# Antibody Fv variants against an Actinomycetes winged helix protein

The target is a winged helix DNA-binding domain-containing protein from Actinomycetes.

Target sequence: MNSTNRRHPRLDLNPAFTNPLRFSLMAALSGAESLTFKYARDFLDTTDSTLSKHISALEELGYVQVSKGFAGKFPQTSIKLSGAGKRAWRDHLDVLRAIAQSGPAPS

Starting Fv, numbered sequentially along each chain: VH: EVTLKESGPALVKPTQTLTLTCTFSGFSEDDIFPVIGWIRQPPGKALEWLANIYSTDKKRYNPSLKNRLTISKDTSKNQVVLTMTNMDPVDTATYYCARSEGGAFDVWGQGTMVTVSS VL: DIQMTQSPSSLSASVGDRVTITCLASEDIIGQLAWYQQKPGKAPKLLIYAAYRLESGVPSRFSGSGSGTDYTLTISSLQPEDFATYYCQQAYKFPLTFGGGTKVEIK

Co-folded model of the target and the binder:
Amino acid sequence: MNSTNRRHPRLDLNPAFTNPLRFSLMAALSGAESLTFKYARDFLDTTDSTLSKHISALEELGYVQVSKGFAGKFPQTSIKLSGAGKRAWRDHLDVLRAIAQSGPAPS
Amino acid sequence: EVTLKESGPALVKPTQTLTLTCTFSGFSEDDIFPVIGWIRQPPGKALEWLANIYSTDKKRYNPSLKNRLTISKDTSKNQVVLTMTNMDPVDTATYYCARSEGGAFDVWGQGTMVTVSS
Amino acid sequence: DIQMTQSPSSLSASVGDRVTITCLASEDIIGQLAWYQQKPGKAPKLLIYAAYRLESGVPSRFSGSGSGTDYTLTISSLQPEDFATYYCQQAYKFPLTFGGGTKVEIK
């Protein structure tokens, strides 16, 4: 172990996805074409200001796209993963899988 | 494959406005408009971030250059335009545009050298 | 603003040497750090993002480590093509800021 360039898989975790709410938002977005802001807020049991902060951070990383439009006459904000967001999420899940499988050999 | 190229004048006189254009291609259909930033580097010196523009037309500017920078996009031409007012000889630098992904700049243009002198 | 302090500002090394470059942030950047290589007359090239993640096509002799405020780029066995200037960049807060650079020269 000490004489190789092997490293523990946790070191490959994407730090953008370690916050529990942001992780849960990514998971929710990965399972849908898009989510409305209101639906995501309610689904994740969070507030407008907290959700908006995390969406803004993900947008600035290039991981989500935010669309503003209308549902009938009402303004509506929708969020979806970008192509980069989909790839980053898959990579992060692969790292989590590697961590889960990285235990010492059984006795 | 994503590519970027900067274009603009090589020489600008003091007090003039610099306009630089970043033209990009090779983006996937799932990424309608990339996150594009501008970074400059004076000769022999470190890199300095100037501005980012996001897919939603959201913008961020380096506050040390407050009121001198304007960034905009033309999605029909796959272009991002940076404007910098009141140029001074200290602004002499190579100017790069770059794509941001995950907070890092993973694809860079070749850069364009801008000299500010009389 | 988050100041990024690189050390050393320059170093001389021989092919085959292990090279370590340090980047200190003025506040916790939670692993949101990138490393770039730049050769004279060329644009910077991304090596490492998210503190640990190797960019596609970058040789495995490059590695990133650290957390909080302290980050390190390591070249395990320096090659002739690795003589360049290296920059770190934090992606945690605006304005985005770069370190002052570390020039790696042939001894």

All structures and effects on binding described here are computed predictions, not measurements.

## 1. Heavy-chain Y54K

Heavy-chain Y54K, in CDR-H2, ranks worse than the starting design, which serves as the reference. The tyrosine lies against target E59 and E60. Although lysine complements their charge, the candidate cannot be placed reliably on the target, which suggests that the ring's packing surface is more useful here than a positive charge.

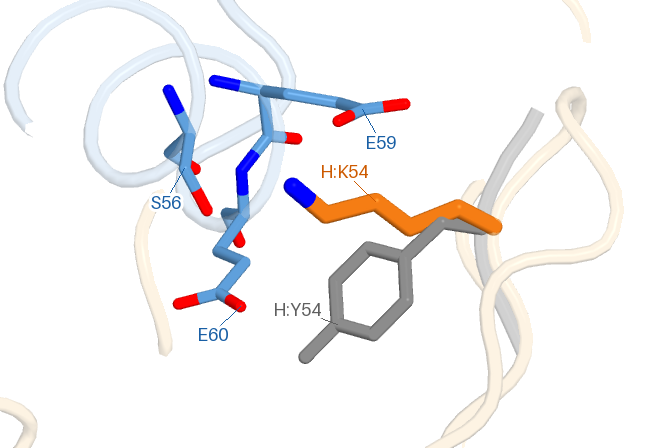
Heavy-chain Y54K overlaid on the reference pose, with the old side chain in gray, the new one in orange and target S56, E59 and E60 in blue. Each close-up shows one of several predicted models, with close polar atoms joined by dashes; the description keeps to bonds found in a majority of the models.

## 2. Heavy-chain R60Y

Also in CDR-H2, heavy-chain R60Y is predicted to weaken binding and is not kept. The arginine forms a salt bridge with target E60, which an uncharged tyrosine cannot reproduce. Loss of this pairing is the likely cause, though the candidate's binding mode is uncertain.

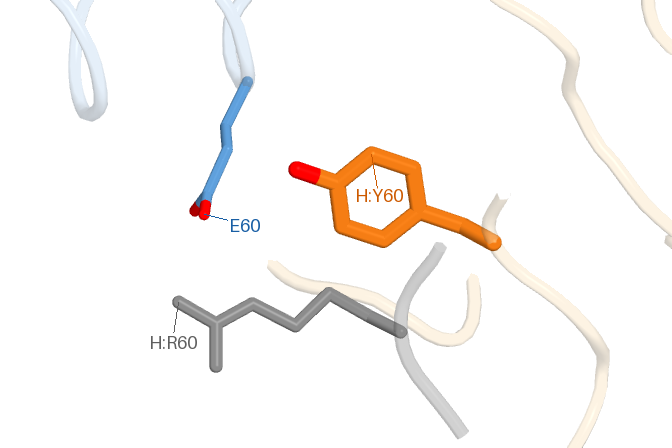
Heavy-chain R60Y beside target E60.

## 3. Heavy-chain G102P/light-chain R53L

The combination heavy-chain G102P/light-chain R53L is predicted to be deleterious, so the reference stands. In CDR-H3, G102 shares a main-chain hydrogen bond with target L61. In CDR-L2, R53 hydrogen-bonds to the backbone of target D12 and forms a salt bridge with target D91. Proline restricts the backbone and lacks an amide hydrogen, while leucine has no polar side-chain group. Either could be responsible, and no dependable model of the complex emerges.

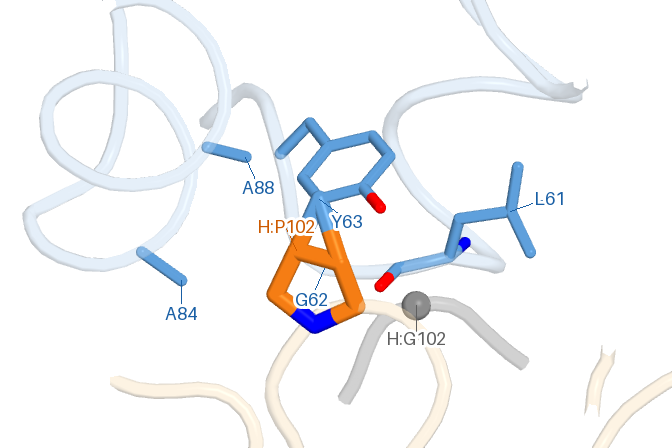
Heavy-chain G102P among target L61, G62, Y63, A84 and A88.

## 4. Light-chain Y52V

Light-chain Y52V, in CDR-L2, is predicted to destabilize the complex and is set aside. The tyrosine rests against target R7 and L11. A short, branched valine probably cannot span the same surface, although the model is too uncertain to show its contacts.

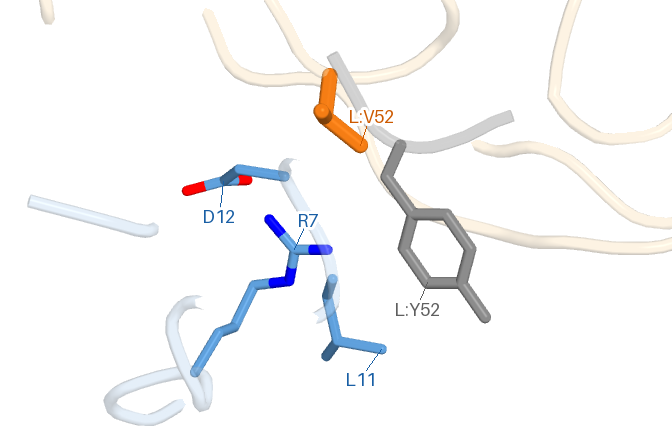
Light-chain Y52V with target R7, L11 and D12.

## 5. Light-chain Y52S

With light-chain Y52S, the candidate ranks worse and the reference is unchanged. Serine retains a hydroxyl but lacks the ring that reaches target R7 and L11. No clear binding orientation is found, and a hydroxyl so close to the backbone appears to be a poor substitute for tyrosine.

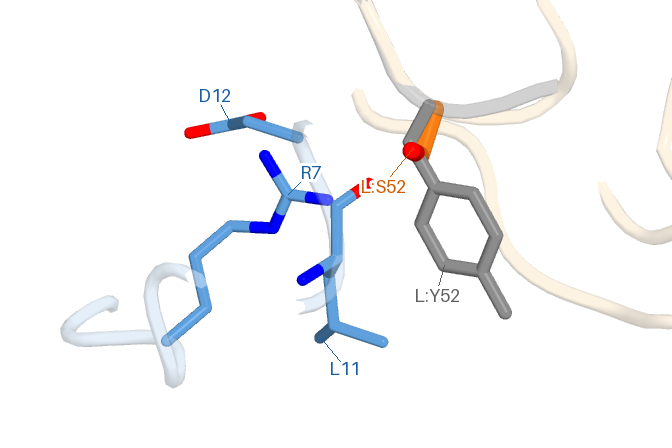
Light-chain Y52S superimposed on the reference pose, near target R7, L11 and D12.

## 6. Light-chain Y52N

Light-chain Y52N is predicted to weaken binding, and the tyrosine stays. Asparagine offers hydrogen-bonding groups but little surface to lay against target R7 and L11, and its placement is unresolved. Since smaller polar and nonpolar residues alike fare poorly, the position seems to need the size or flat face of a ring.

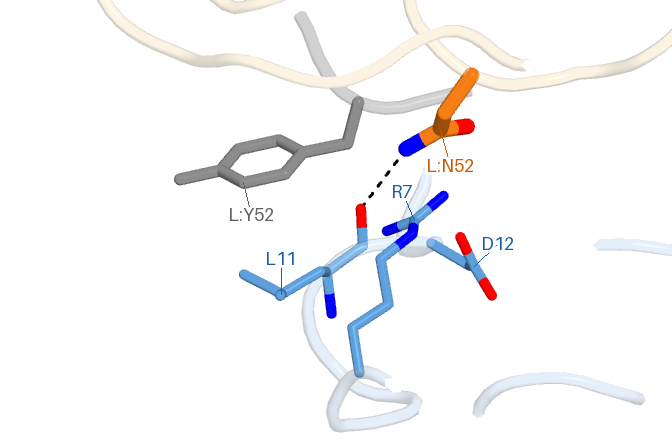
Light-chain Y52N alongside target R7, L11 and D12.

## 7. Heavy-chain R60H

Heavy-chain R60H ranks worse than the reference and is dropped. Histidine is shorter than arginine and mostly uncharged at neutral pH, so it is unlikely to preserve the salt bridge to target E60. The candidate yields no trustworthy structure, but together with R60Y it points to a need for a long, cationic side chain at this CDR-H2 position.

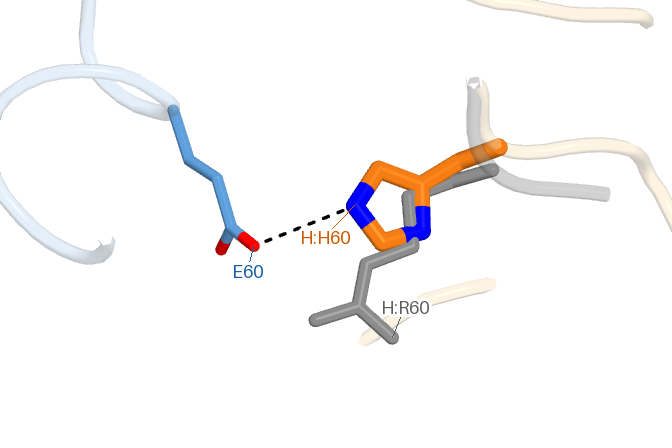
Heavy-chain R60H next to target E60.

## 8. Heavy-chain K58E/light-chain R53E

Together, heavy-chain K58E/light-chain R53E are predicted to destabilize the complex, and neither is retained. K58, in CDR-H2, hydrogen-bonds to target S56 and lies along target E60, forming a salt bridge, while light-chain R53 pairs with target D91. Each mutation would put an acid opposite an acid. Repulsion is a plausible explanation, but the bound arrangement is undetermined and the two effects cannot be separated.

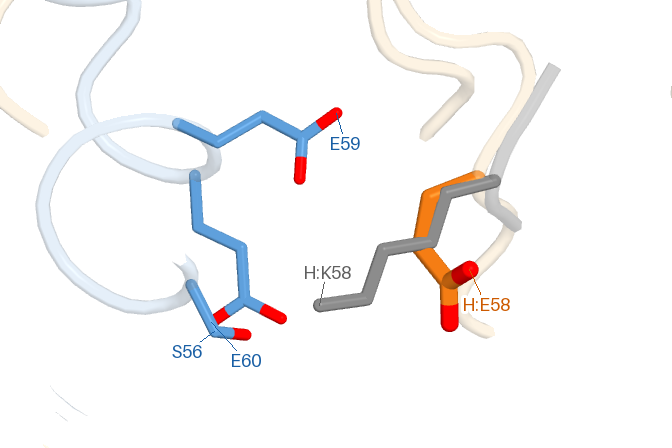
Heavy-chain K58E overlaid on the reference pose, with target S56, E59 and E60.

## 9. Heavy-chain T56S

Heavy-chain T56S, in CDR-H2, is predicted to strengthen binding, and this candidate becomes the reference. Serine keeps the threonine's hydrogen bond to target E59 and its packing against target V66, and adds a bond from its own backbone to E59.

CDR-H1 also engages: the backbones of heavy-chain D30 and I32 hydrogen-bond to target K80 and Q65, respectively, and heavy-chain D31 meets target Q65. Removing the methyl group may let both loops settle closer to the target's strands.

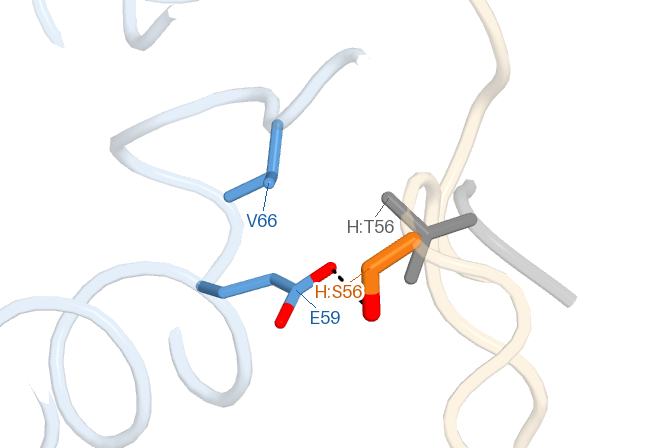
Heavy-chain T56S with target E59 and V66.

## 10. Heavy-chain S55K

At the neighboring position, heavy-chain S55K is predicted to be deleterious and is not carried forward. The serine hydrogen-bonds to target E59 and the backbone of target V66, and touches target Q65. Lysine keeps only the Q65 contact, and the CDR-H1 interactions gained with T56S disappear. A long, charged side chain may disturb the seating of both loops.

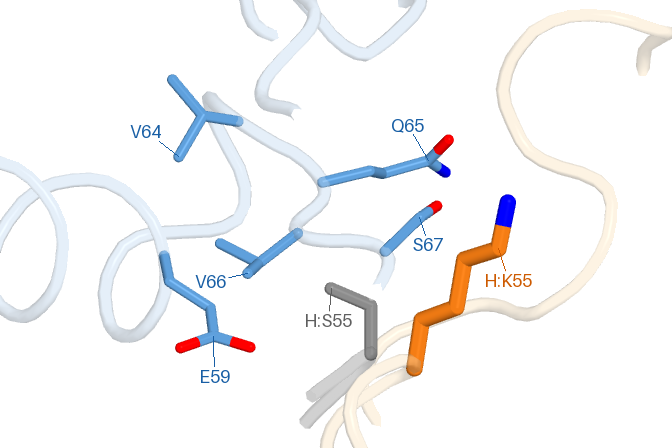
Heavy-chain S55K near target E59, V64, Q65, V66 and S67.

## 11. Heavy-chain E101D/G103W

Heavy-chain E101D/G103W, in CDR-H3, ranks far worse, leaving the reference in place. E101 lies against target A84 and forms a salt bridge with target R87, while G103 only grazes target L61. The shorter aspartate might fall short of R87, and tryptophan might be too bulky beside L61. With both changed at once and no reliable complex to inspect, these explanations remain tentative.

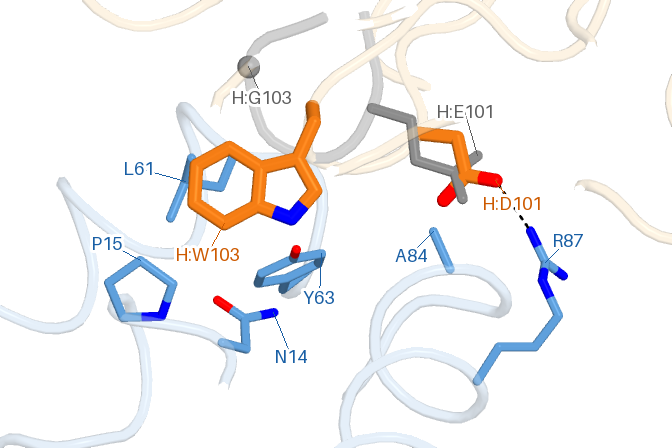
Heavy-chain E101D/G103W with target N14, P15, L61, Y63, A84 and R87.

## 12. Heavy-chain S55L

Heavy-chain S55L is predicted to be beneficial and joins T56S in the reference. Leucine gives up the serine's hydrogen bonds and packs against target Q65 and V66. Heavy-chain D30 gains contact with target G83 and K86, although heavy-chain I32 loses its packing against Q65. The contrast with lysine suggests that this strand accepts a larger side chain when nonpolar contact compensates for the lost hydrogen bonds.

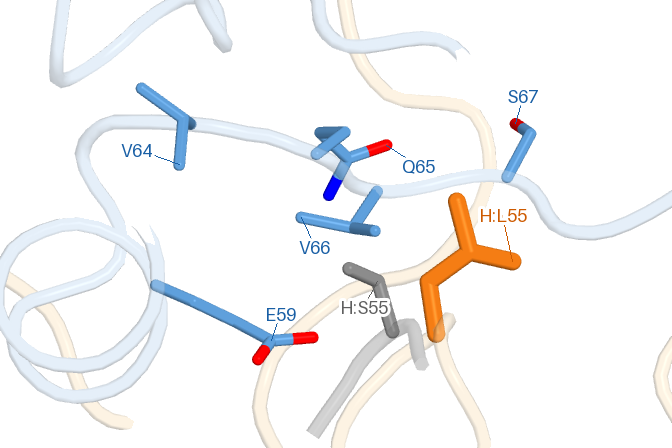
Heavy-chain S55L near target E59, V64, Q65, V66 and S67.

## 13. Heavy-chain Y54F/G103M

The pair heavy-chain Y54F/G103M is predicted to stabilize the complex, and both mutations enter the reference. Phenylalanine covers target E59 and E60 as tyrosine does, so that packing does not require the hydroxyl. In CDR-H3, methionine lies against target E60 and L61, where glycine makes only glancing contact with L61. A flexible, nonpolar chain filling spare space could explain the gain, but neither mutation is tested alone.

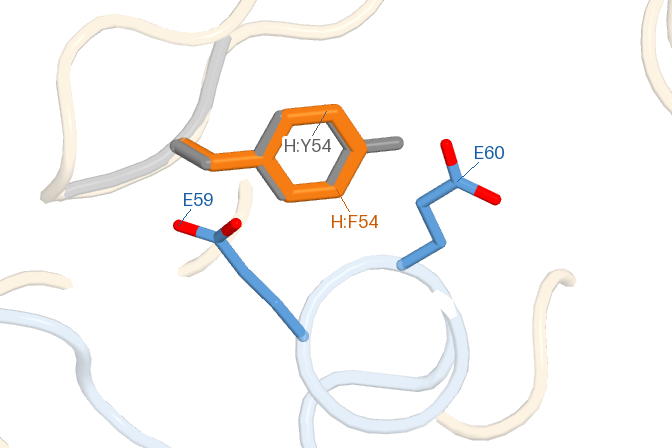
Heavy-chain Y54F beside target E59 and E60.

## 14. Heavy-chain F54R

Heavy-chain F54R ranks worse, so phenylalanine is retained. Arginine preserves the packing against target E59 and E60, adds a salt bridge to E59 and hydrogen-bonds to the side chain and backbone of target S56. Heavy-chain I32 and R60 also gain packing against target Q65 and E60, respectively.

However, heavy-chain K58 loses its hydrogen bonds to target S56, heavy-chain S56 loses its main-chain bond with target V66, and heavy-chain R99 approaches the like-charged target R87. The arginine seems to make its contacts at the expense of its neighbors. As with Y54K, a cation serves less well than an aromatic ring.

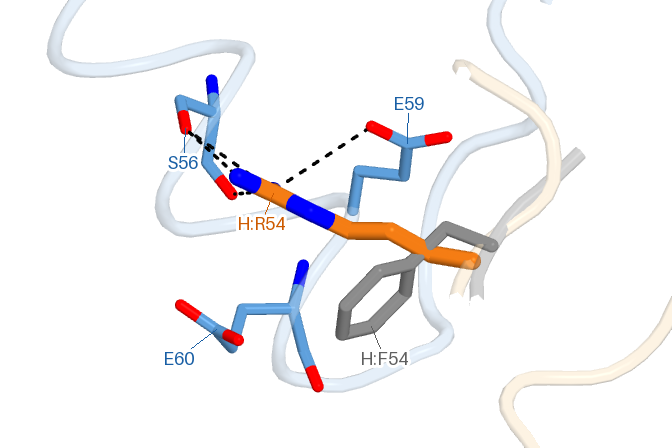
Heavy-chain F54R with target S56, E59 and E60.

## 15. Heavy-chain K58N

Heavy-chain K58N is predicted to be roughly neutral, and the reference keeps its lysine. K58 hydrogen-bonds to target S56, forms salt bridges with target E59 and E60, and lies against E60, whereas asparagine only hydrogen-bonds to E59. The contacts do not explain why this costs so little. One possibility is that the lysine's interactions barely repay the cost of desolvating and ordering it.

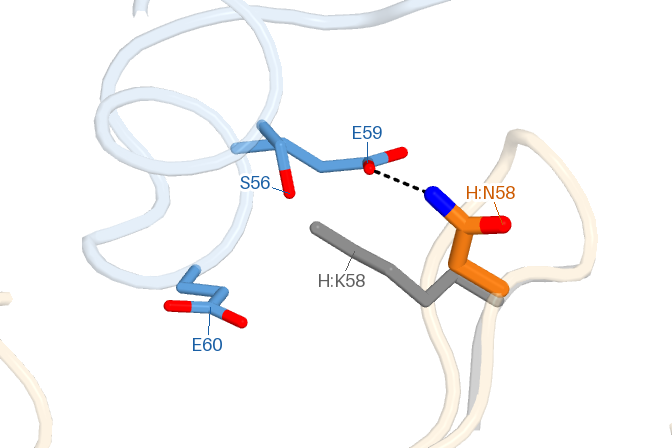
Heavy-chain K58N alongside target S56, E59 and E60.

## 16. Heavy-chain D31G

In CDR-H1, heavy-chain D31G is predicted to weaken binding greatly and is rejected. The aspartate hydrogen-bonds to the backbone of target G83, while glycine has no persistent contact. Heavy-chain D30 also loses its backbone bond to target K80 and its packing against target K86. Heavy-chain I32 gains packing against target Q65 and S82 but loses its backbone bond to Q65. These wider changes suggest that D31 helps hold the loop in a shape that flexible glycine does not maintain.

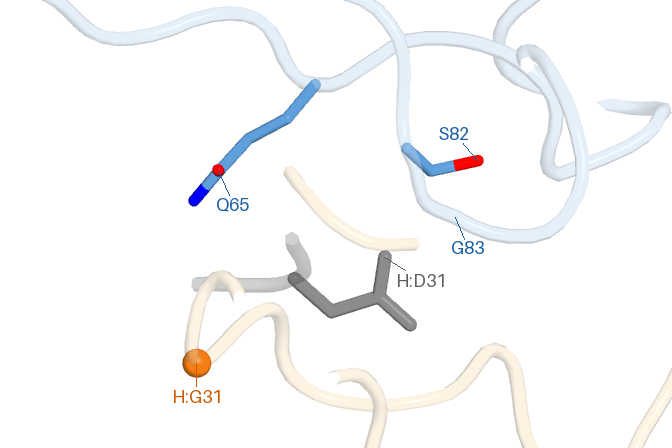
Heavy-chain D31G near target Q65, S82 and G83.

## 17. Light-chain Y52F

Light-chain Y52F ranks about level with the reference and is not adopted. The tyrosine here packs against target R7 and D12 and hydrogen-bonds to the backbone of target L11. Phenylalanine retains only the R7 contact. Set beside the valine, serine and asparagine candidates, this result implies that the aromatic ring matters and the hydroxyl is dispensable.

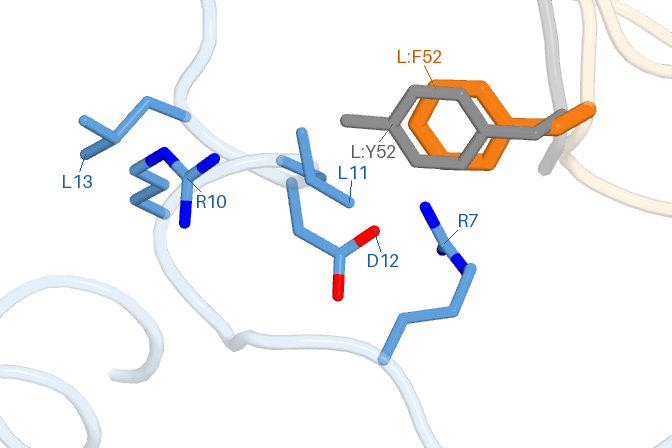
Light-chain Y52F with target R7, R10, L11, D12 and L13.

## The resulting design and the target's preferences

The best design overall is candidate 13, which carries heavy-chain Y54F/S55L/T56S/G103M. It ranks far better than the start, and its interface is modelled with confidence.

Final sequence: VH: EVTLKESGPALVKPTQTLTLTCTFSGFSEDDIFPVIGWIRQPPGKALEWLANIFLSDKKRYNPSLKNRLTISKDTSKNQVVLTMTNMDPVDTATYYCARSEGMAFDVWGQGTMVTVSS VL: DIQMTQSPSSLSASVGDRVTITCLASEDIIGQLAWYQQKPGKAPKLLIYAAYRLESGVPSRFSGSGSGTDYTLTISSLQPEDFATYYCQQAYKFPLTFGGGTKVEIK

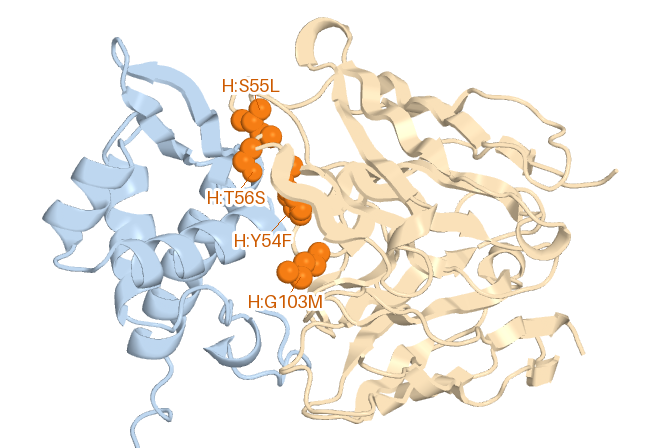
The whole final complex, with the target in pale blue, the Fv in pale orange and the side chains of heavy-chain Y54F/S55L/T56S/G103M as orange spheres.

Around the helix bearing target E59, E60 and L61, the predictions favor an aromatic ring at heavy-chain 54 and an arginine at heavy-chain 60. A flexible, nonpolar methionine suits heavy-chain 103, at least in combination with F54, while heavy-chain 58 accepts either lysine or asparagine. Along the strand containing target Q65 and V66, they favor leucine at heavy-chain 55 and a small serine at 56. Aspartate at heavy-chain 31 appears to secure CDR-H1 near target G83, and light-chain 52 is best kept aromatic, as tyrosine or phenylalanine, against target R7.

The predictions disfavor cations at heavy-chain 54 and 55 despite the nearby acids, as well as tyrosine or histidine at heavy-chain 60, glycine at heavy-chain 31 and small residues at light-chain 52. On the less direct evidence of paired mutations, they also favor keeping heavy-chain G102 against target L61 and preserving the salt bridges from heavy-chain E101 to target R87 and from light-chain R53 to target D91, while avoiding glutamate at heavy-chain 58 and tryptophan at heavy-chain 103.